The target is a bacterial cupin domain-containing protein: MRVTRIYTGDDGKTHAEEYDVPLTSQRGATELSDPVDVASVQFRRTSPDYFIDWHTAPRRQYVITLAGESEVEIGDGSVIRLHPGHILLAEDTTGQGHISRAVGVDDRISIFLPLVEQ

The starting design is a 66-residue minibinder: NPLPYSDKEMKAAIVRYQRAERRLNADPGSRRRRRAYRRAKRRIDAVIEASGVKDLADLMWILIGY

Co-folded model of the target and the binder:
């Protein structure tokens, strides 16, 4: 299971890394990660006219795309496509942030899971 | 419940406020950048109050997400 993480680098700009979720235990036919505590889950449907210029993530959060597509432009101008099945961990809560926009003509269906604040 | 600000106006207020904050942080002695920051701050505070949310992070959460 691949996650794209975006975060604020030392230059104040958003950077990205990709990693596979460690599945550290197994119970029968099921491999499991360590659990992650979230404060809530929120279900969203977003129209395809969605755009917002450079902004920071409001919270450290997982964003899971179930249907439709969007893209995120980060500090170096590279673009991350959020397709169905994509898991984003947004942690760029300071600095320049990123640009978000819808792709295509369909509504986006997504799940937002903010992490527990420390 | 109808808000006095459209989604477009609220998003613009967020973007302008964050830009003004970054510009002031990059040159903290600038009177021009501080004045722009204060204008953007007054605008975003009015939007937050009218929206009935607690703060900027909550406003961004409902309008932007990520």
């Amino acid at each position: 299971m691949r996650v794209t993480r975006i975060y604020t680098g030392d230059d104040g700009k958003t950077h990205a890394e990709e990693y596979d979720v460690p599945l550290t235990s197994q119970r029968g036919a099921t491999e499991l990660s360590d659990p992650v505590d979230v404060a809530s889950v929120q279900f969203r449907r977003t129209s395809p006219d969605y755009f917002i210029d450079w902004h920071t993530a409001p919270r450290r959060q997982y964003v899971i795309t179930l249907a439709g597509e969007s893209e995120v432009e980060i500090g170096d101008g590279s673009v991350i496509r959020l397709h169905p099945g994509h898991i984003l961990l947004a942690e760029d809560t300071t600095g320049q942030g990123h640009i978000s926009r819808a792709v295509g003509v369909d509504d986006r269906i997504s799940i937002f899971l903010p992490l527990v604040e420390q | 419940n109808p808000l006095p600000y459209s989604d477009k106006e609220m998003k613009a207020a967020i973007v302008r406020y964050q830009r003004a904050e970054r510009r002031l942080n990059a040159d903290p002695g600038s009177r021009r950048r501080r004045r722009a920051y204060r204008r953007a701050k007054r605008r975003i505070d009015a939007v937050i109050e009218a929206s009935g949310v607690k703060d900027l992070a909550d406003l961004m959460w409902i309008l932007i997400g990520y």

The site combines a strand-lined pocket with the loops beside it. Binder helix 1 lies against target loop residues I52, D53, T56 and Q96, while helix 3 meets target P58 and R59. The binder's tail reaches into the pocket, where hydrophobic target residues such as V63 and F112 sit near polar S70 and R108. All structures and outcomes here are computed predictions, unconfirmed by experiment.

Each variant is built on, and compared with, the baseline: the best design so far.

## Variant 1: Q18L + M60K

The binder receives Q18L + M60K, and predicted binding declines. Q18, in helix 1, hydrogen bonds to target T56, and M60, in helix 3, rests on target P58. The variant cannot be placed reliably. Leucine lacks hydrogen-bonding groups on its side chain, and lysine brings charge to a nonpolar contact, so either could be responsible.

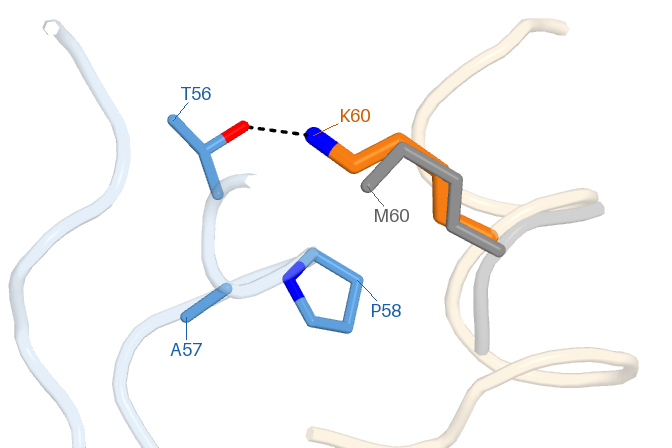
M60K is shown with the old side chain in gray, the new one in orange, and target T56, A57 and P58 in blue. Only one of the repeated predictions is pictured each time, with dashes for its possible hydrogen bonds; the text goes by what most predictions agree on, which may be fewer bonds.

## Variant 2: I64H

Think of I64H as a downgrade to predicted binding. In the baseline's tail, I64 nestles against target I52 and H55. The variant's position is uncertain, but a flat, polar ring probably suits this patch less than a branched hydrocarbon does.

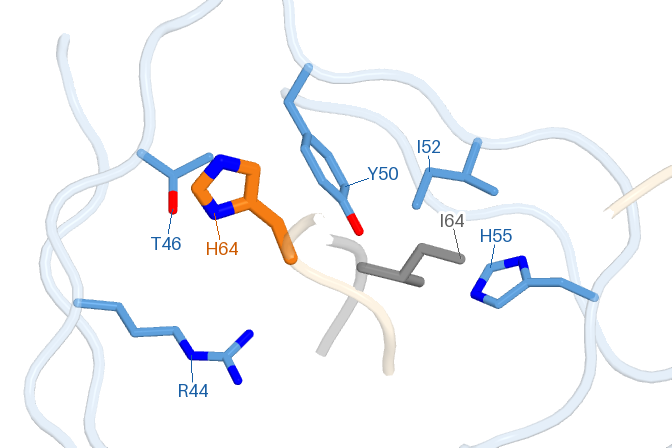
I64H is shown with target R44, T46, Y50, I52 and H55.

## Variant 3: Q18H + W61L

In the Q18H + W61L variant, the modelled interaction is weakened, and no dependable arrangement emerges. Histidine may miss Q18's bonds to target T56, while leucine offers less surface than W61, which spreads from helix 3 across target P58, F112, P114 and their neighbors. The two effects cannot be separated.

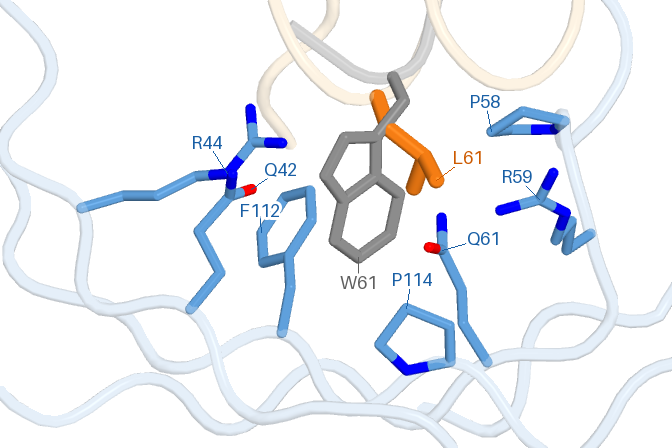
W61L is shown with target Q42, R44, P58, R59, Q61, F112 and P114.

## Variant 4: K11E

The replacement K11E is made in helix 1, with essentially no change in predicted binding. Both side chains lean on target I52, suggesting that their carbon stems matter more than their charge. The baseline keeps K11.

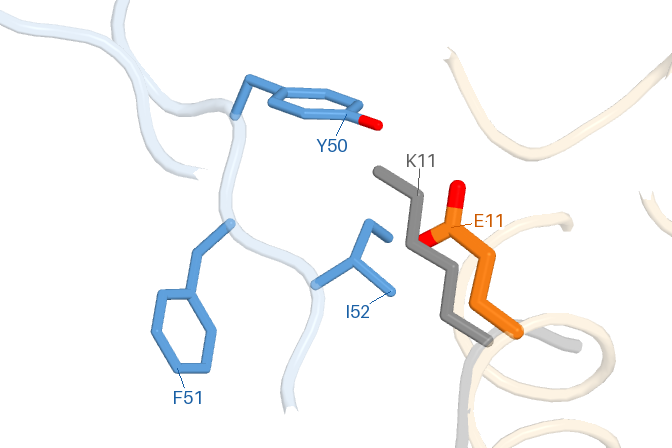
K11E is shown with target Y50, F51 and I52.

## Variant 5: V15Y

Read V15Y as a downgrade to computed binding. V15, in helix 1, sits against target I52 and D53. Tyrosine may be too bulky there, though the variant gives no trustworthy geometry to check this against.

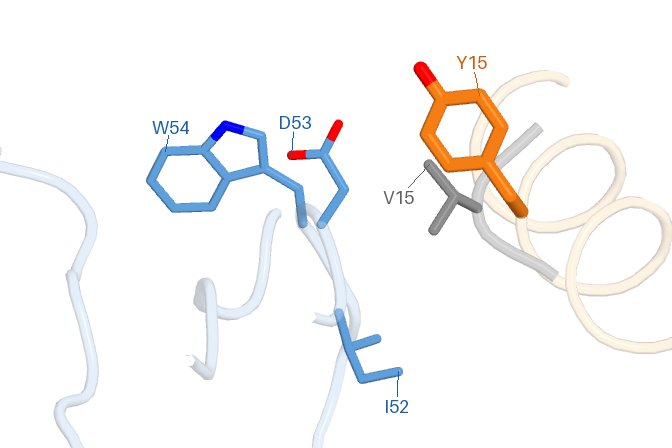
V15Y is shown with target I52, D53 and W54.

## Variant 6: V15T + R22A

With V15T + R22A, the predicted interaction is greatly weakened, and the binder's placement is unresolved. Threonine puts a hydroxyl into the contact with target I52, and alanine removes the long helix 1 side chain that reaches target Q96. Either may loosen this helix.

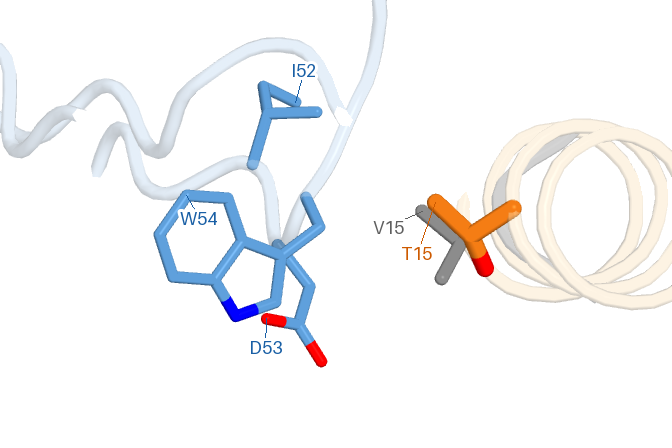
V15T is shown with target I52, D53 and W54.

## Variant 7: R22K

The binder takes R22K, and the predicted outcome is a decline, with no reliable new contacts to inspect. Lysine keeps the positive charge, so arginine's reach or its flat guanidinium group may be what suits target Q96.

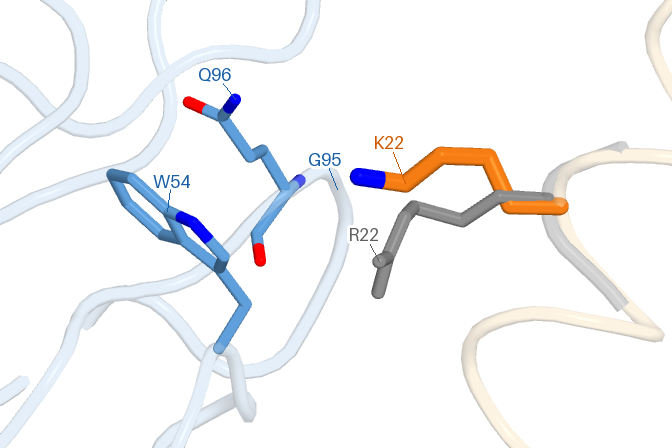
R22K is shown with target W54, G95 and Q96.

## Variant 8: I62T

Think of I62T as neutral for predicted binding. I62, in helix 3, only grazes target R44, and threonine makes no consistent contact, so there seems little to lose. The starting design remains the baseline.

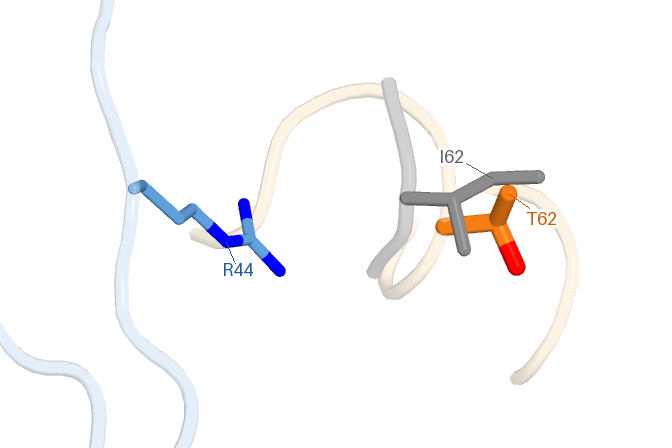
I62T is shown with target R44.

## Variant 9: W61Q + Y66H

In the W61Q + Y66H variant, the modelled interaction is strengthened. Binder Q61 trades tryptophan's broad packing for hydrogen bonds to target Q42, R59 and Q61, a polar cluster that plausibly suits an amide. In the pocket, binder H66 still touches target V63 and F112 and bonds to H98, but lacks tyrosine's contacts with V72, L82 and L88.

The backbone contacts shift too: binder A57 gains a hydrogen bond to target R59, and binder G65 exchanges target Q61 for R108. Neither replacement can be credited alone, and both enter the new baseline.

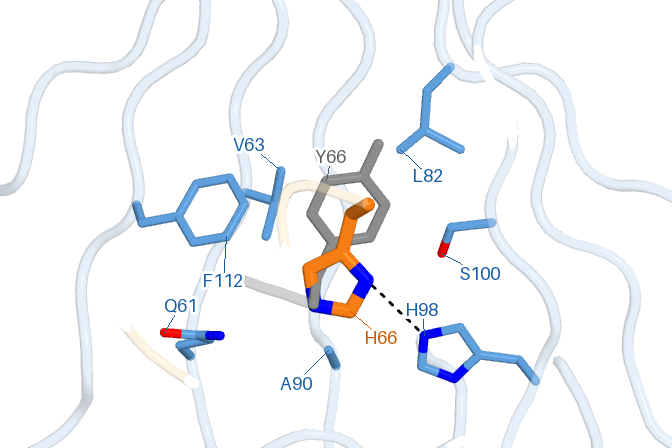
Y66H is shown, with the old binder laid onto the new pose, among target Q61, V63, L82, A90, H98, S100 and F112.

## Variant 10: R22V + M60W

The replacements R22V + M60W are made, and predicted binding declines steeply, leaving no credible pose. Valine probably cannot reach target G95 and Q96 as R22 does, while tryptophan may crowd the place where M60 meets target P58.

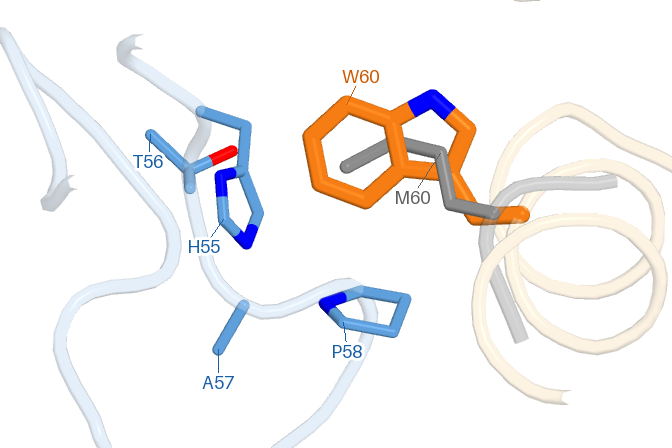
M60W is shown with target H55, T56, A57 and P58.

## Variant 11: K11R + M60A

Count K11R + M60A as a large downgrade to predicted binding. In this baseline K11 touches target Y50 and I52, whereas arginine retains only I52. A60 still meets target P58, though with a much smaller side chain, and binder Q61 loses its bond to target Q42. These losses may together outweigh a new bond from binder R22 to the backbone of target G95.

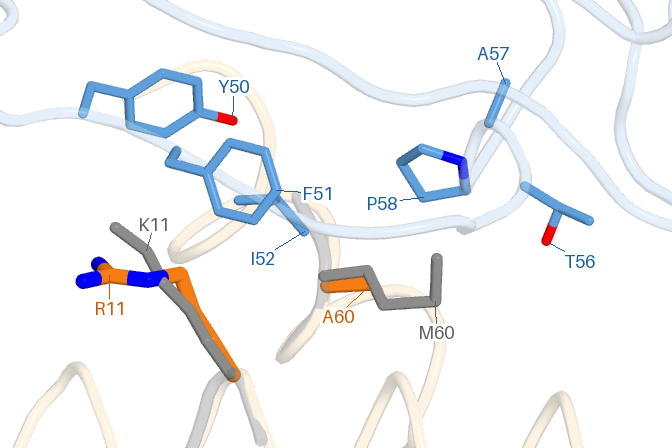
K11R + M60A is shown with target Y50, F51, I52, T56, A57 and P58.

## Variant 12: R22A + G65S

With R22A + G65S, the computed interaction is much weaker, and the complex is poorly defined. Alanine gives up the reach toward target G95 and Q96. Serine may restrict the tail, where G65 makes backbone hydrogen bonds with target Y50 and R108, but its own effect is unknown.

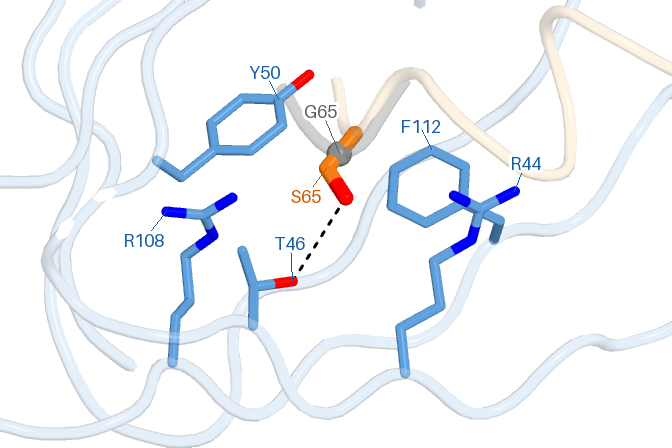
G65S is shown with target R44, T46, Y50, R108 and F112.

## Variant 13: D58Q + I64L

The binder receives D58Q + I64L, and predicted binding falls sharply. Neutral Q58 loses the salt bridge from helix 3 to target R59. Binder A57 also loses its bond to that arginine, and binder Q61 its bonds to target Q42 and Q61. L64 keeps isoleucine's contacts, so the lost charge is the likelier cause, although it is not tested alone.

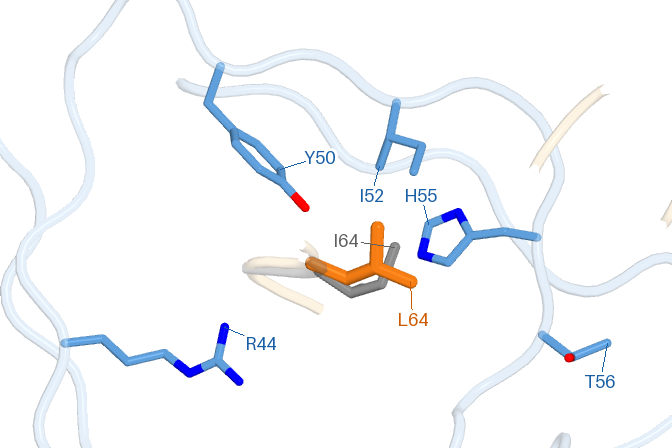
I64L is shown with target R44, Y50, I52, H55 and T56.

## Variant 14: L3P + H66Y

Think of L3P + H66Y as an upgrade to predicted binding. The restored tyrosine gives up histidine's hydrogen bond to target H98 but adds packing against target L88 and A90, probably filling the pocket better. Binder position 3, in the N-terminal loop, has no lasting target contact before or after, though an indirect contribution from proline remains possible. Both replacements are carried forward.

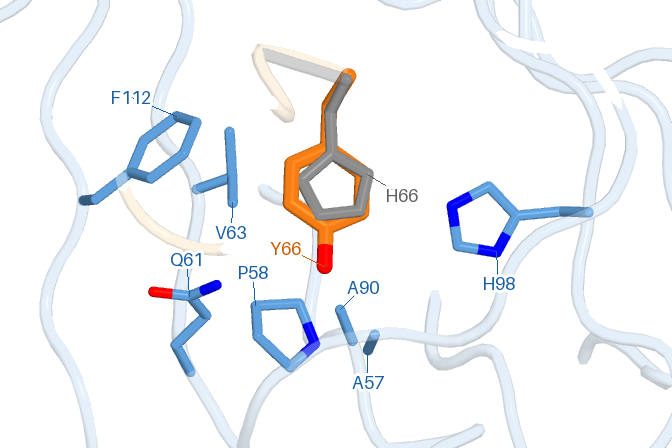
H66Y is shown with target A57, P58, Q61, V63, A90, H98 and F112.

## Variant 15: K11W

In the K11W variant, the modelled interaction is greatly weakened, and the binder has no well-defined position. A rigid indole may not fit where slender lysine lies along target Y50 and I52. That reading agrees with the earlier tolerance of flexible glutamate.

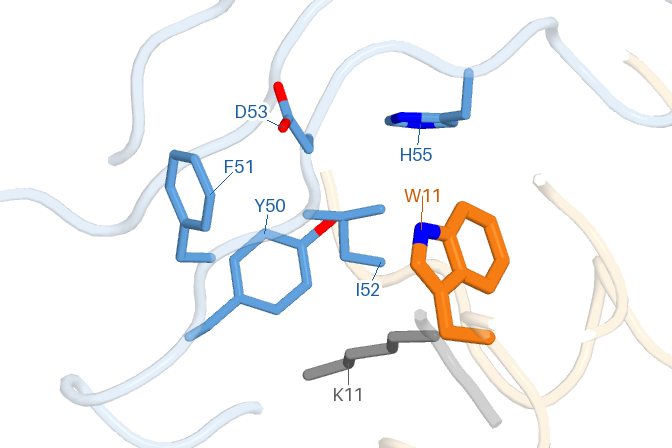
K11W is shown with target Y50, F51, I52, D53 and H55.

## Variant 16: G65D

The replacement G65D is made in the tail, and predicted binding improves. Glycine offers only backbone bonds, to target Y50 and R108. Aspartate keeps the first, forms a salt bridge with R108, hydrogen bonds to target T46, and fits against target T46, Y50 and F112. A short acid appears well matched to this space beside an arginine. Binder M60 also gains contact with target H55, and D65 joins the baseline.

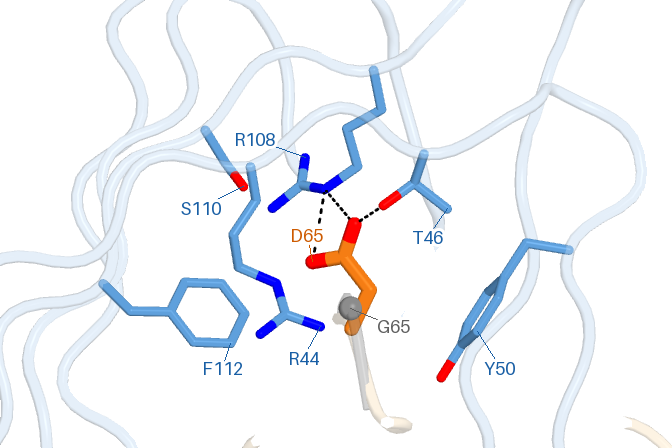
G65D is shown with target R44, T46, Y50, R108, S110 and F112.

## Variant 17: Q18T

Read Q18T as a large downgrade to expected binding. Threonine touches target H55 but loses glutamine's hydrogen bonds to target T56, including the one to its backbone. Although polar, it is probably too short to span the gap.

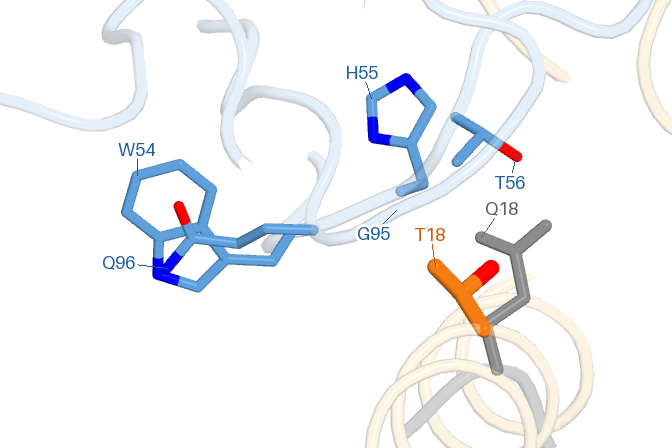
Q18T is shown with target W54, H55, T56, G95 and Q96.

## Variant 18: K11A + A57W

With K11A + A57W, the predicted interaction is weakened. A11 loses target Y50 and only brushes I52, and binder V15 also loses its contact with I52. W57, in helix 3, preserves the backbone bond to target R59. Thinner packing along helix 1 is a plausible cause, but tryptophan's bulk may contribute.

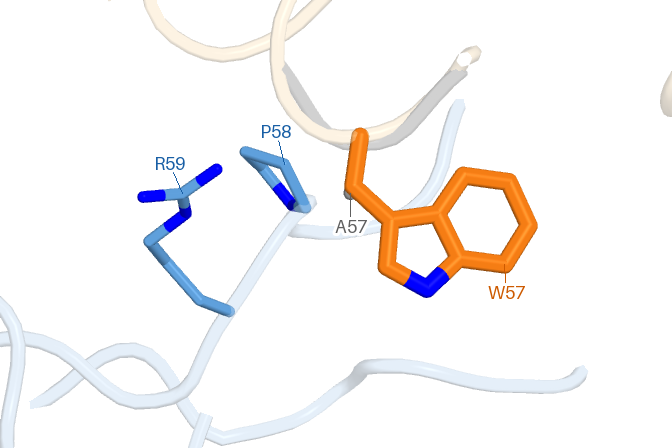
A57W is shown with target P58 and R59.

## What the target wants from a binder

The best design overall is variant 16: NPPPYSDKEMKAAIVRYQRAERRLNADPGSRRRRRAYRRAKRRIDAVIEASGVKDLADLMQILIDY

It differs from the start by L3P + W61Q + G65D, with position 66 back at tyrosine. Its predicted binding is far better than the starting design's, and its interface is modelled with confidence.

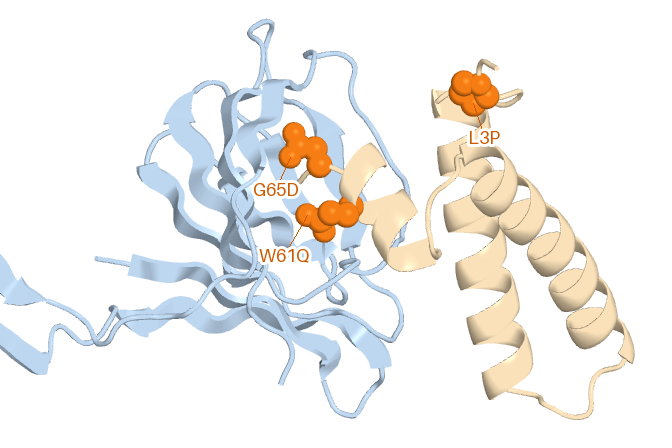
The whole final complex is shown with the target in pale blue, the binder in pale orange, and side chains that differ from the start as orange spheres.

In the binder's tail, the predictions favor isoleucine at 64 against target I52 and H55, aspartate at 65 beside target R108 and T46, and tyrosine at 66 in the hydrophobic part of the pocket. In helix 3, they favor an acid at 58 for target R59, methionine at 60 over target P58, and glutamine at 61 for the polar cluster around target Q42. The evidence for binder positions 58, 60, 61 and 66 comes from paired replacements, so it is less direct.

In helix 1, the predictions favor a slender, flexible side chain at 11 and a compact hydrophobic one at 15, both against target I52, with glutamine at 18 bonding to target T56 and arginine at 22 reaching target G95 and Q96. They argue against large aromatics at binder positions 11 and 15, shorter side chains at 18 and 22, histidine at 64, and probably the loss of the charge at 58.